# Designing a minibinder against a 2'-5' RNA ligase family protein

The target was a 2'-5' RNA ligase family protein from Alphaproteobacteria.

Target sequence: MSSAESALVVLVPDAEPLVDSFRQKYDPSAAEGIPAHITILYPFLSPDRIDTAVLGFLRQCFARVAPFRFSLAKTERLAAEVLYLAPDPAEPFRELTLAVWNRYPQTPPYGGKHTNIVPHLTVAQLADERELDRVAEEFAKASPEKLPIHAAATEVALMDNKSGRWQVRASLGLGGSIENL

Starting binder: GPDLDFEDEEAADKYLSNVRKIVIKSGAIEIAVNAIEYYLEEAIEEGASEEMLEVIRKHLELAREELAEANA

All structures and outcomes here were computed, and none was tested by experiment.

## I22M + E41G

I22M + E41G scored about level with the parent sequence. The binder's I22, in helix 1, had packed against target W101, H114, T115 and I117 and made a backbone hydrogen bond with T115, while E41 in helix 2 had no steady contact. Methionine keeps a hydrophobic side chain there, but the variant had no reliable pose, and neither mutation was kept.

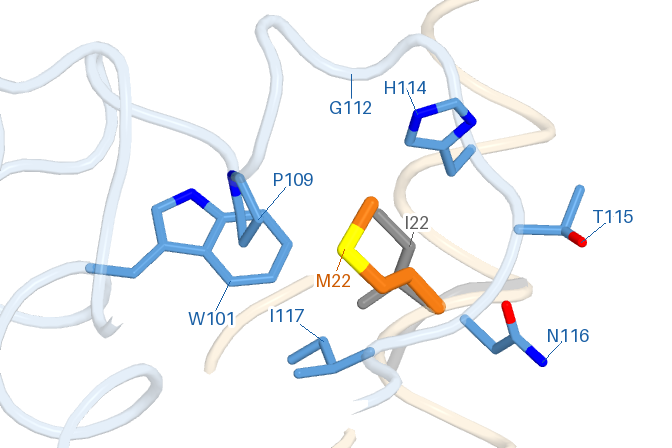
I22M beside target W101, H114, T115 and I117, with the old side chain gray, the new one orange and target residues blue. Dashes in these pictures mark polar contacts in a single prediction; the text follows the consensus of the predictions, so the two can differ.

## K21P + K25L

This variant scored below the parent sequence. The two helix 1 lysines had rested against target T115 and N116, respectively. No dependable pose emerged, but proline may have disrupted the helix, and leucine offers no polar group to an asparagine.

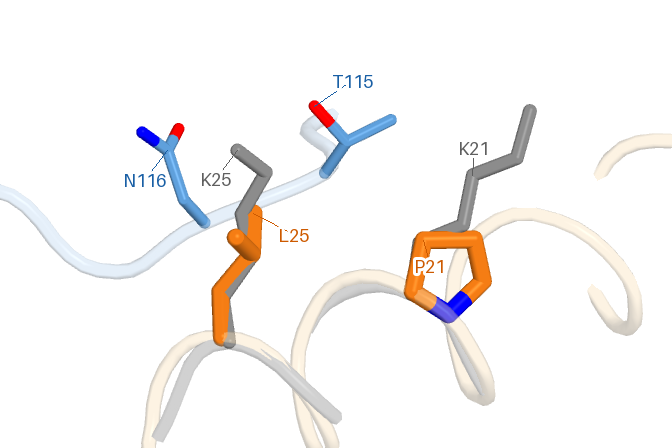
K21P + K25L laid onto the earlier pose, near target T115 and N116.

## Y15L + I22G + I31L

Together, these mutations scored below the parent sequence. The binder's Y15 in helix 1 had covered target P108 and G112, and I31 in helix 2 had met target L98, W101 and N102. Glycine at 22 removes a well-packed side chain and weakens helices, making it a plausible culprit, although the pose was uncertain and three changes were mixed.

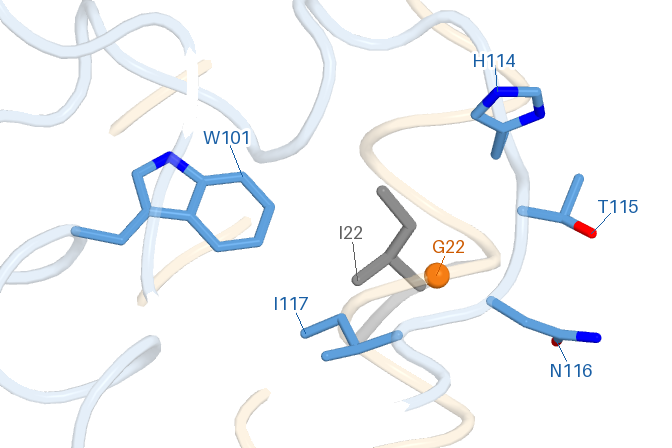
I22G near target W101, H114, T115 and I117.

## Y15V + N34Y

The pair scored below the parent sequence and could not be placed with confidence. The binder's N34, in helix 2, had hydrogen-bonded to target N102, including its backbone. A bulky tyrosine probably could not reproduce that geometry, and valine at 15 would have less reach toward target P108.

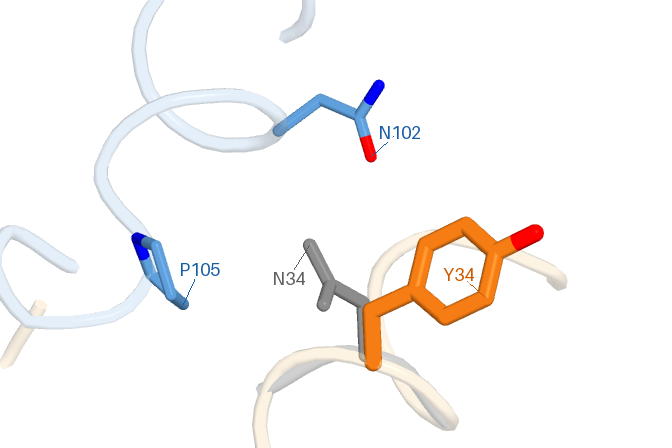
N34Y laid onto the earlier pose, near target N102 and P105.

## I22V + A28L

I22V + A28L also scored below the parent sequence. Valine shortened the side chain facing target W101 and I117, while leucine enlarged the binder's A28, which sat in the loop between the helices against target L98. Lost packing or crowding could account for the drop, but no trustworthy pose was available to tell.

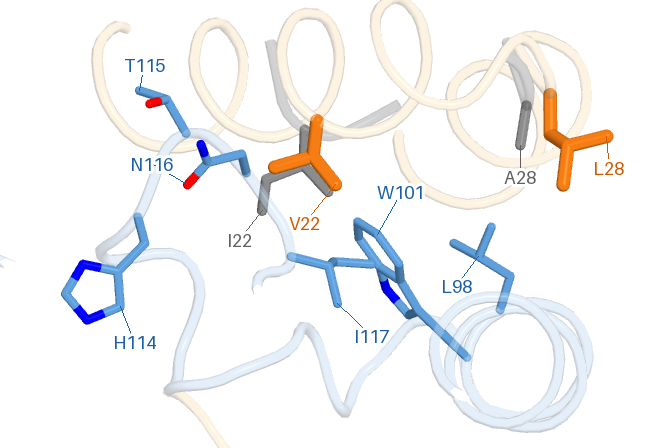
I22V + A28L with target L98, W101, T115 and I117.

## P2I + A28R + I31F

This combination scored below the parent sequence, with its placement unresolved. The binder's P2, in the N-terminal loop, had lain against target P108. The other mutations put a long charged side chain and an aromatic ring beside target L98, where the smaller alanine and isoleucine may have fitted more easily.

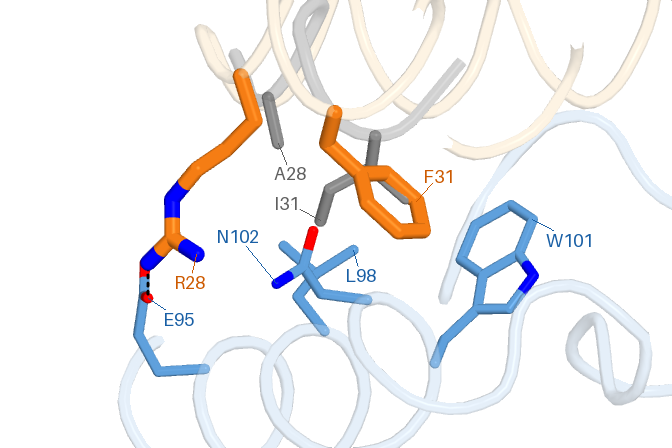
A28R + I31F near target L98, W101 and N102.

## N18Y + N34S

The variant scored below the parent sequence. The binder's N18, in helix 1, had hydrogen-bonded to the backbone of target G112 and packed against H114. Both mutations removed a hydrogen-bonding amide, with tyrosine much larger and serine perhaps too short to reach target N102. Without a credible pose, this remained an inference.

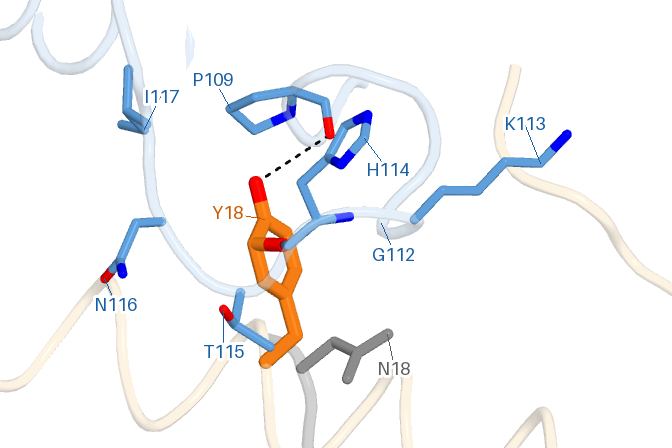
N18Y beside target G112, K113 and H114.

## P2G + I22E

P2G + I22E scored below the parent sequence and gave no clear binding pose. Glycine removed the binder ring that had met target P108. Glutamate put a charge where isoleucine had packed against target W101 and I117, probably a costly place to shed its surrounding water.

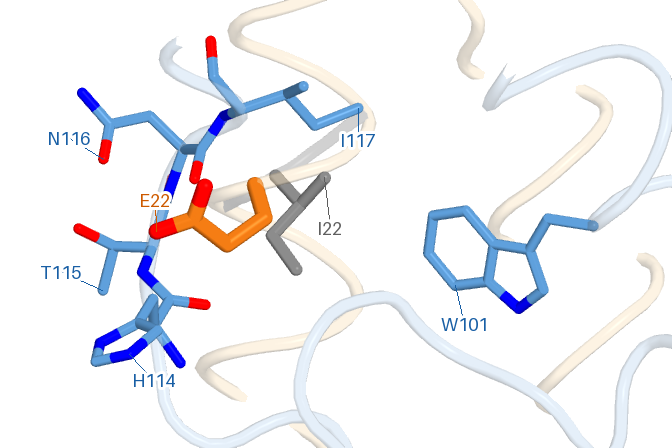
I22E laid onto the earlier pose, near target W101, T115 and I117.

## L4Y + V19I

This variant scored above the parent sequence and replaced it. In helix 1, V19 had packed against target W101, and the larger isoleucine kept that contact while also reaching P108. In the N-terminal loop, L4 had made no steady contact, and tyrosine only grazed target Q106. The fuller hydrophobic packing at 19 was the likelier source of the gain, though it was not tested alone.

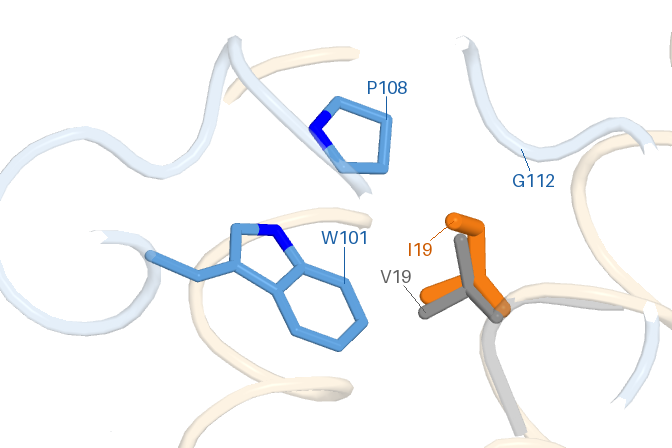
V19I with target W101, P108 and G112.

## Y15T + I22M + I29E

These mutations scored far above the parent sequence, and all three were carried forward. The binder's M22 kept contact with target W101, T115 and I117, traded H114 for P109 and N116, and restored the backbone hydrogen bond with T115 that the current parent lacked. T15 gave up the tyrosine's packing and only brushed target G111 and G112. Position 29, in helix 2, had no steady contact before or after.

A long, flexible methionine plausibly suited this target loop. Yet I22M had brought no gain alongside E41G, so any benefit seemed to depend on context, perhaps on I19 or on room freed at position 15.

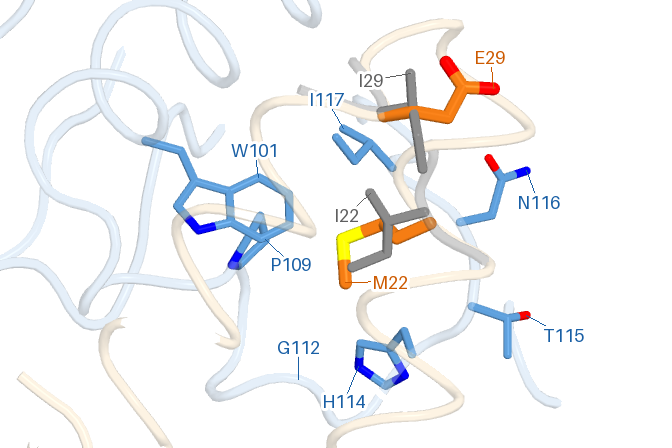
I22M + I29E, with target W101, P109, T115, N116 and I117 drawn.

## G1W + Y4L

G1W + Y4L scored below the parent sequence. The binder's G1 had made a backbone hydrogen bond with target F44, whereas tryptophan packed against F44, L45, Q106 and T107. Leucine at 4 lost the light touches on target Q106 and P108, and binder A35 shifted from target W101 to P105. The added packing did not pay off, and the contacts did not clearly show why.

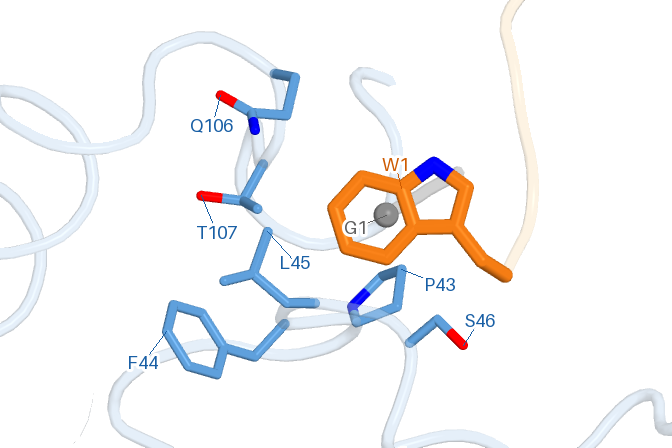
G1W near target F44, L45, Q106 and T107, with the old binder laid onto the new pose.

## I31A + Y38I

This pair scored far below the parent sequence, and no reliable pose remained. Both mutations shrank contact residues on helix 2, where I31 had spanned target L98, W101 and N102, and Y38 had covered target P105 and Q106. The helix probably lost much of its hold on that surface.

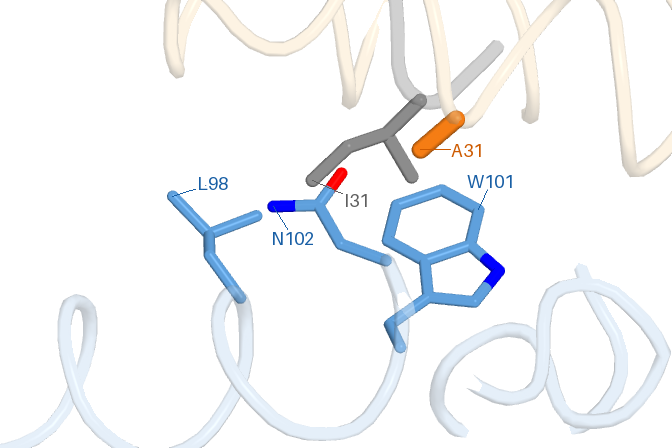
I31A facing target L98, W101 and N102.

## S26P + A28T + Y38W

The variant scored far below the parent sequence. At the end of helix 1, S26 had lightly touched target L98 and I117, but proline made no steady contact. T28 only skimmed target L98, and W38 kept Q106 but lost P105, which binder N34 picked up. Binder K25 also came away from target N116, suggesting that proline or the branched threonine had distorted the turn between the helices.

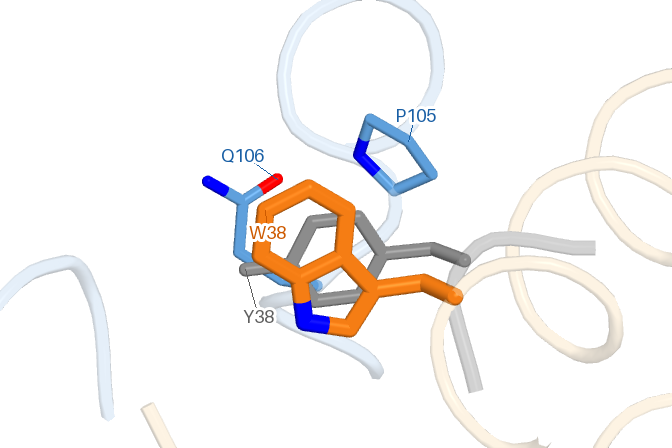
Y38W beside target P105 and Q106.

## G1Q + Y4F

G1Q + Y4F scored about the same as the parent sequence, which was retained. The binder's Q1 lost the backbone hydrogen bond with target F44 and just grazed target E5 and P43, while F4 made no steady contact. Binder A35 again moved from target W101 to P105. Neither that shift nor the lost N-terminal contacts appeared to matter much.

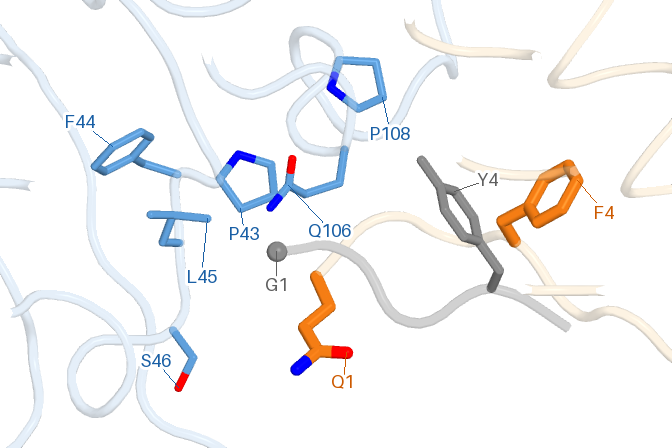
G1Q + Y4F near target P43, F44, Q106 and P108.

## I19V + M22N + A28L

These three mutations scored far below the parent sequence and left the pose in doubt. Valine undid the extension that had reached target P108, and a short, polar asparagine replaced the methionine lying across target W101, P109 and I117. Both probably thinned the hydrophobic center of the interface, while leucine may again have crowded target L98.

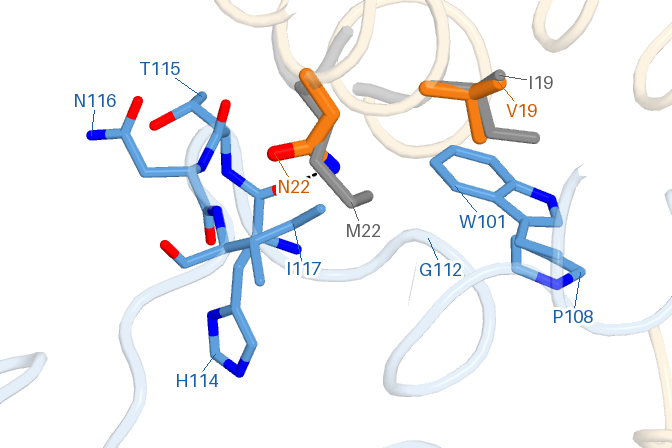
I19V + M22N with target W101, P108, T115 and I117.

## S26A + E41G

S26A + E41G scored above the parent sequence and became the new parent. Where serine had made only glancing contact, the binder's A26 packed against target L98. Binder D3 gained a salt bridge with target R49 and K25 gained hydrogen bonds to target T115, while A35 lost contact with target W101.

Alanine favors helices and suits a leucine neighbor, so it may have settled the end of helix 1. Position 41 still made no steady contact, though an indirect contribution from E41G could not be excluded.

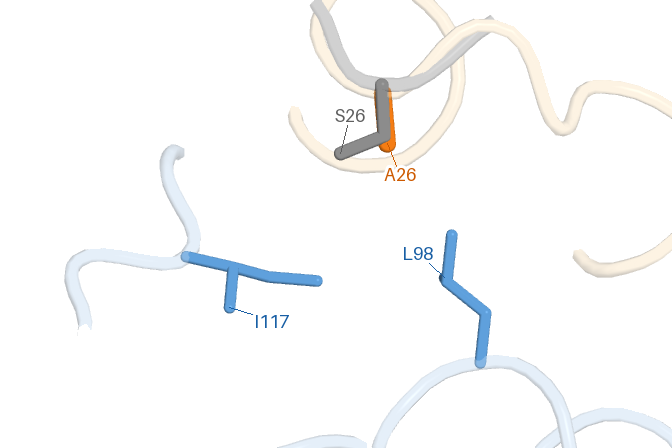
S26A beside target L98 and I117.

## N18D + I31R

This variant scored far below the parent sequence, with no convincing pose. The binder's N18 had hydrogen-bonded to the backbone of target G112 and K113, and aspartate lacks the amide's ability to donate such bonds. Arginine put a charge where I31 had packed against target L98 and W101. Either change could have caused the drop.

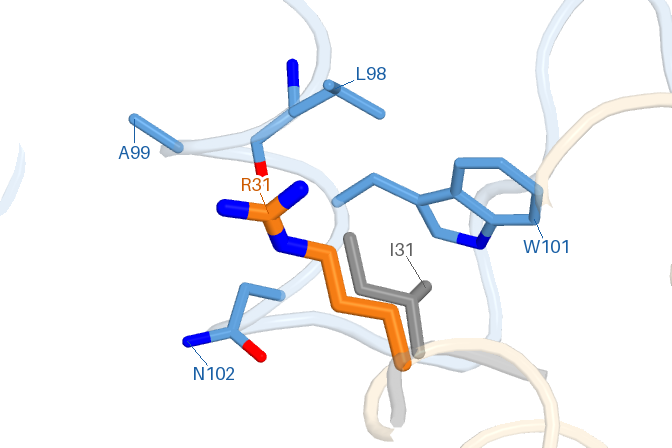
I31R laid onto the earlier pose, near target L98, W101 and N102.

## What the predictions favor

The best design carried L4Y + Y15T + V19I + I22M + S26A + I29E + E41G. It scored far above the starting binder, and its interface was predicted with confidence.

Final binder: GPDYDFEDEEAADKTLSNIRKMVIKAGAEEIAVNAIEYYLGEAIEEGASEEMLEVIRKHLELAREELAEANA

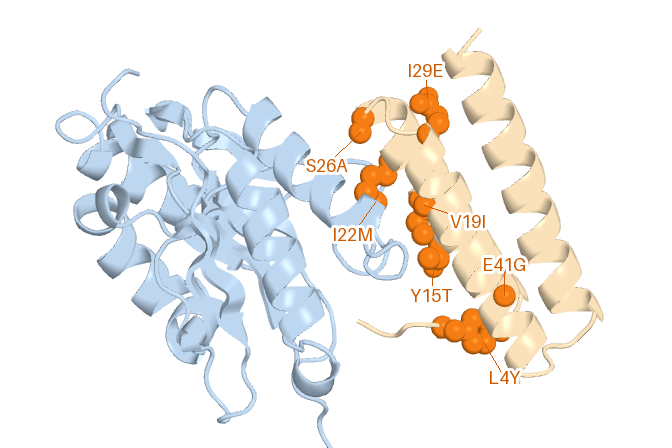
The final complex, with the target pale blue, the binder pale orange and the side chains changed from the start as orange spheres.

The predictions favored hydrophobic side chains around target W101, supplied by binder I19, M22, V23 and I31. I19 also reached target P108, M22 extended to P109 and I117, and I31 covered L98. Small alanines at binder 26 and 28 fitted against target L98, while A35 and Y38 met target P105 and Q106.

Polar contacts bordered this core. The binder's N18 amide bonded to the backbone of target G112 and K113, K25 bonded to target T115, and D3 paired with target R49. A large ring was unnecessary at binder 15, and added bulk at position 1 brought no gain.

Because mutations always came in groups, the warnings are provisional. The predictions argued against short or charged residues at binder 22, any of the tested replacements at 18 or 31, larger side chains at 28, and proline in helix 1.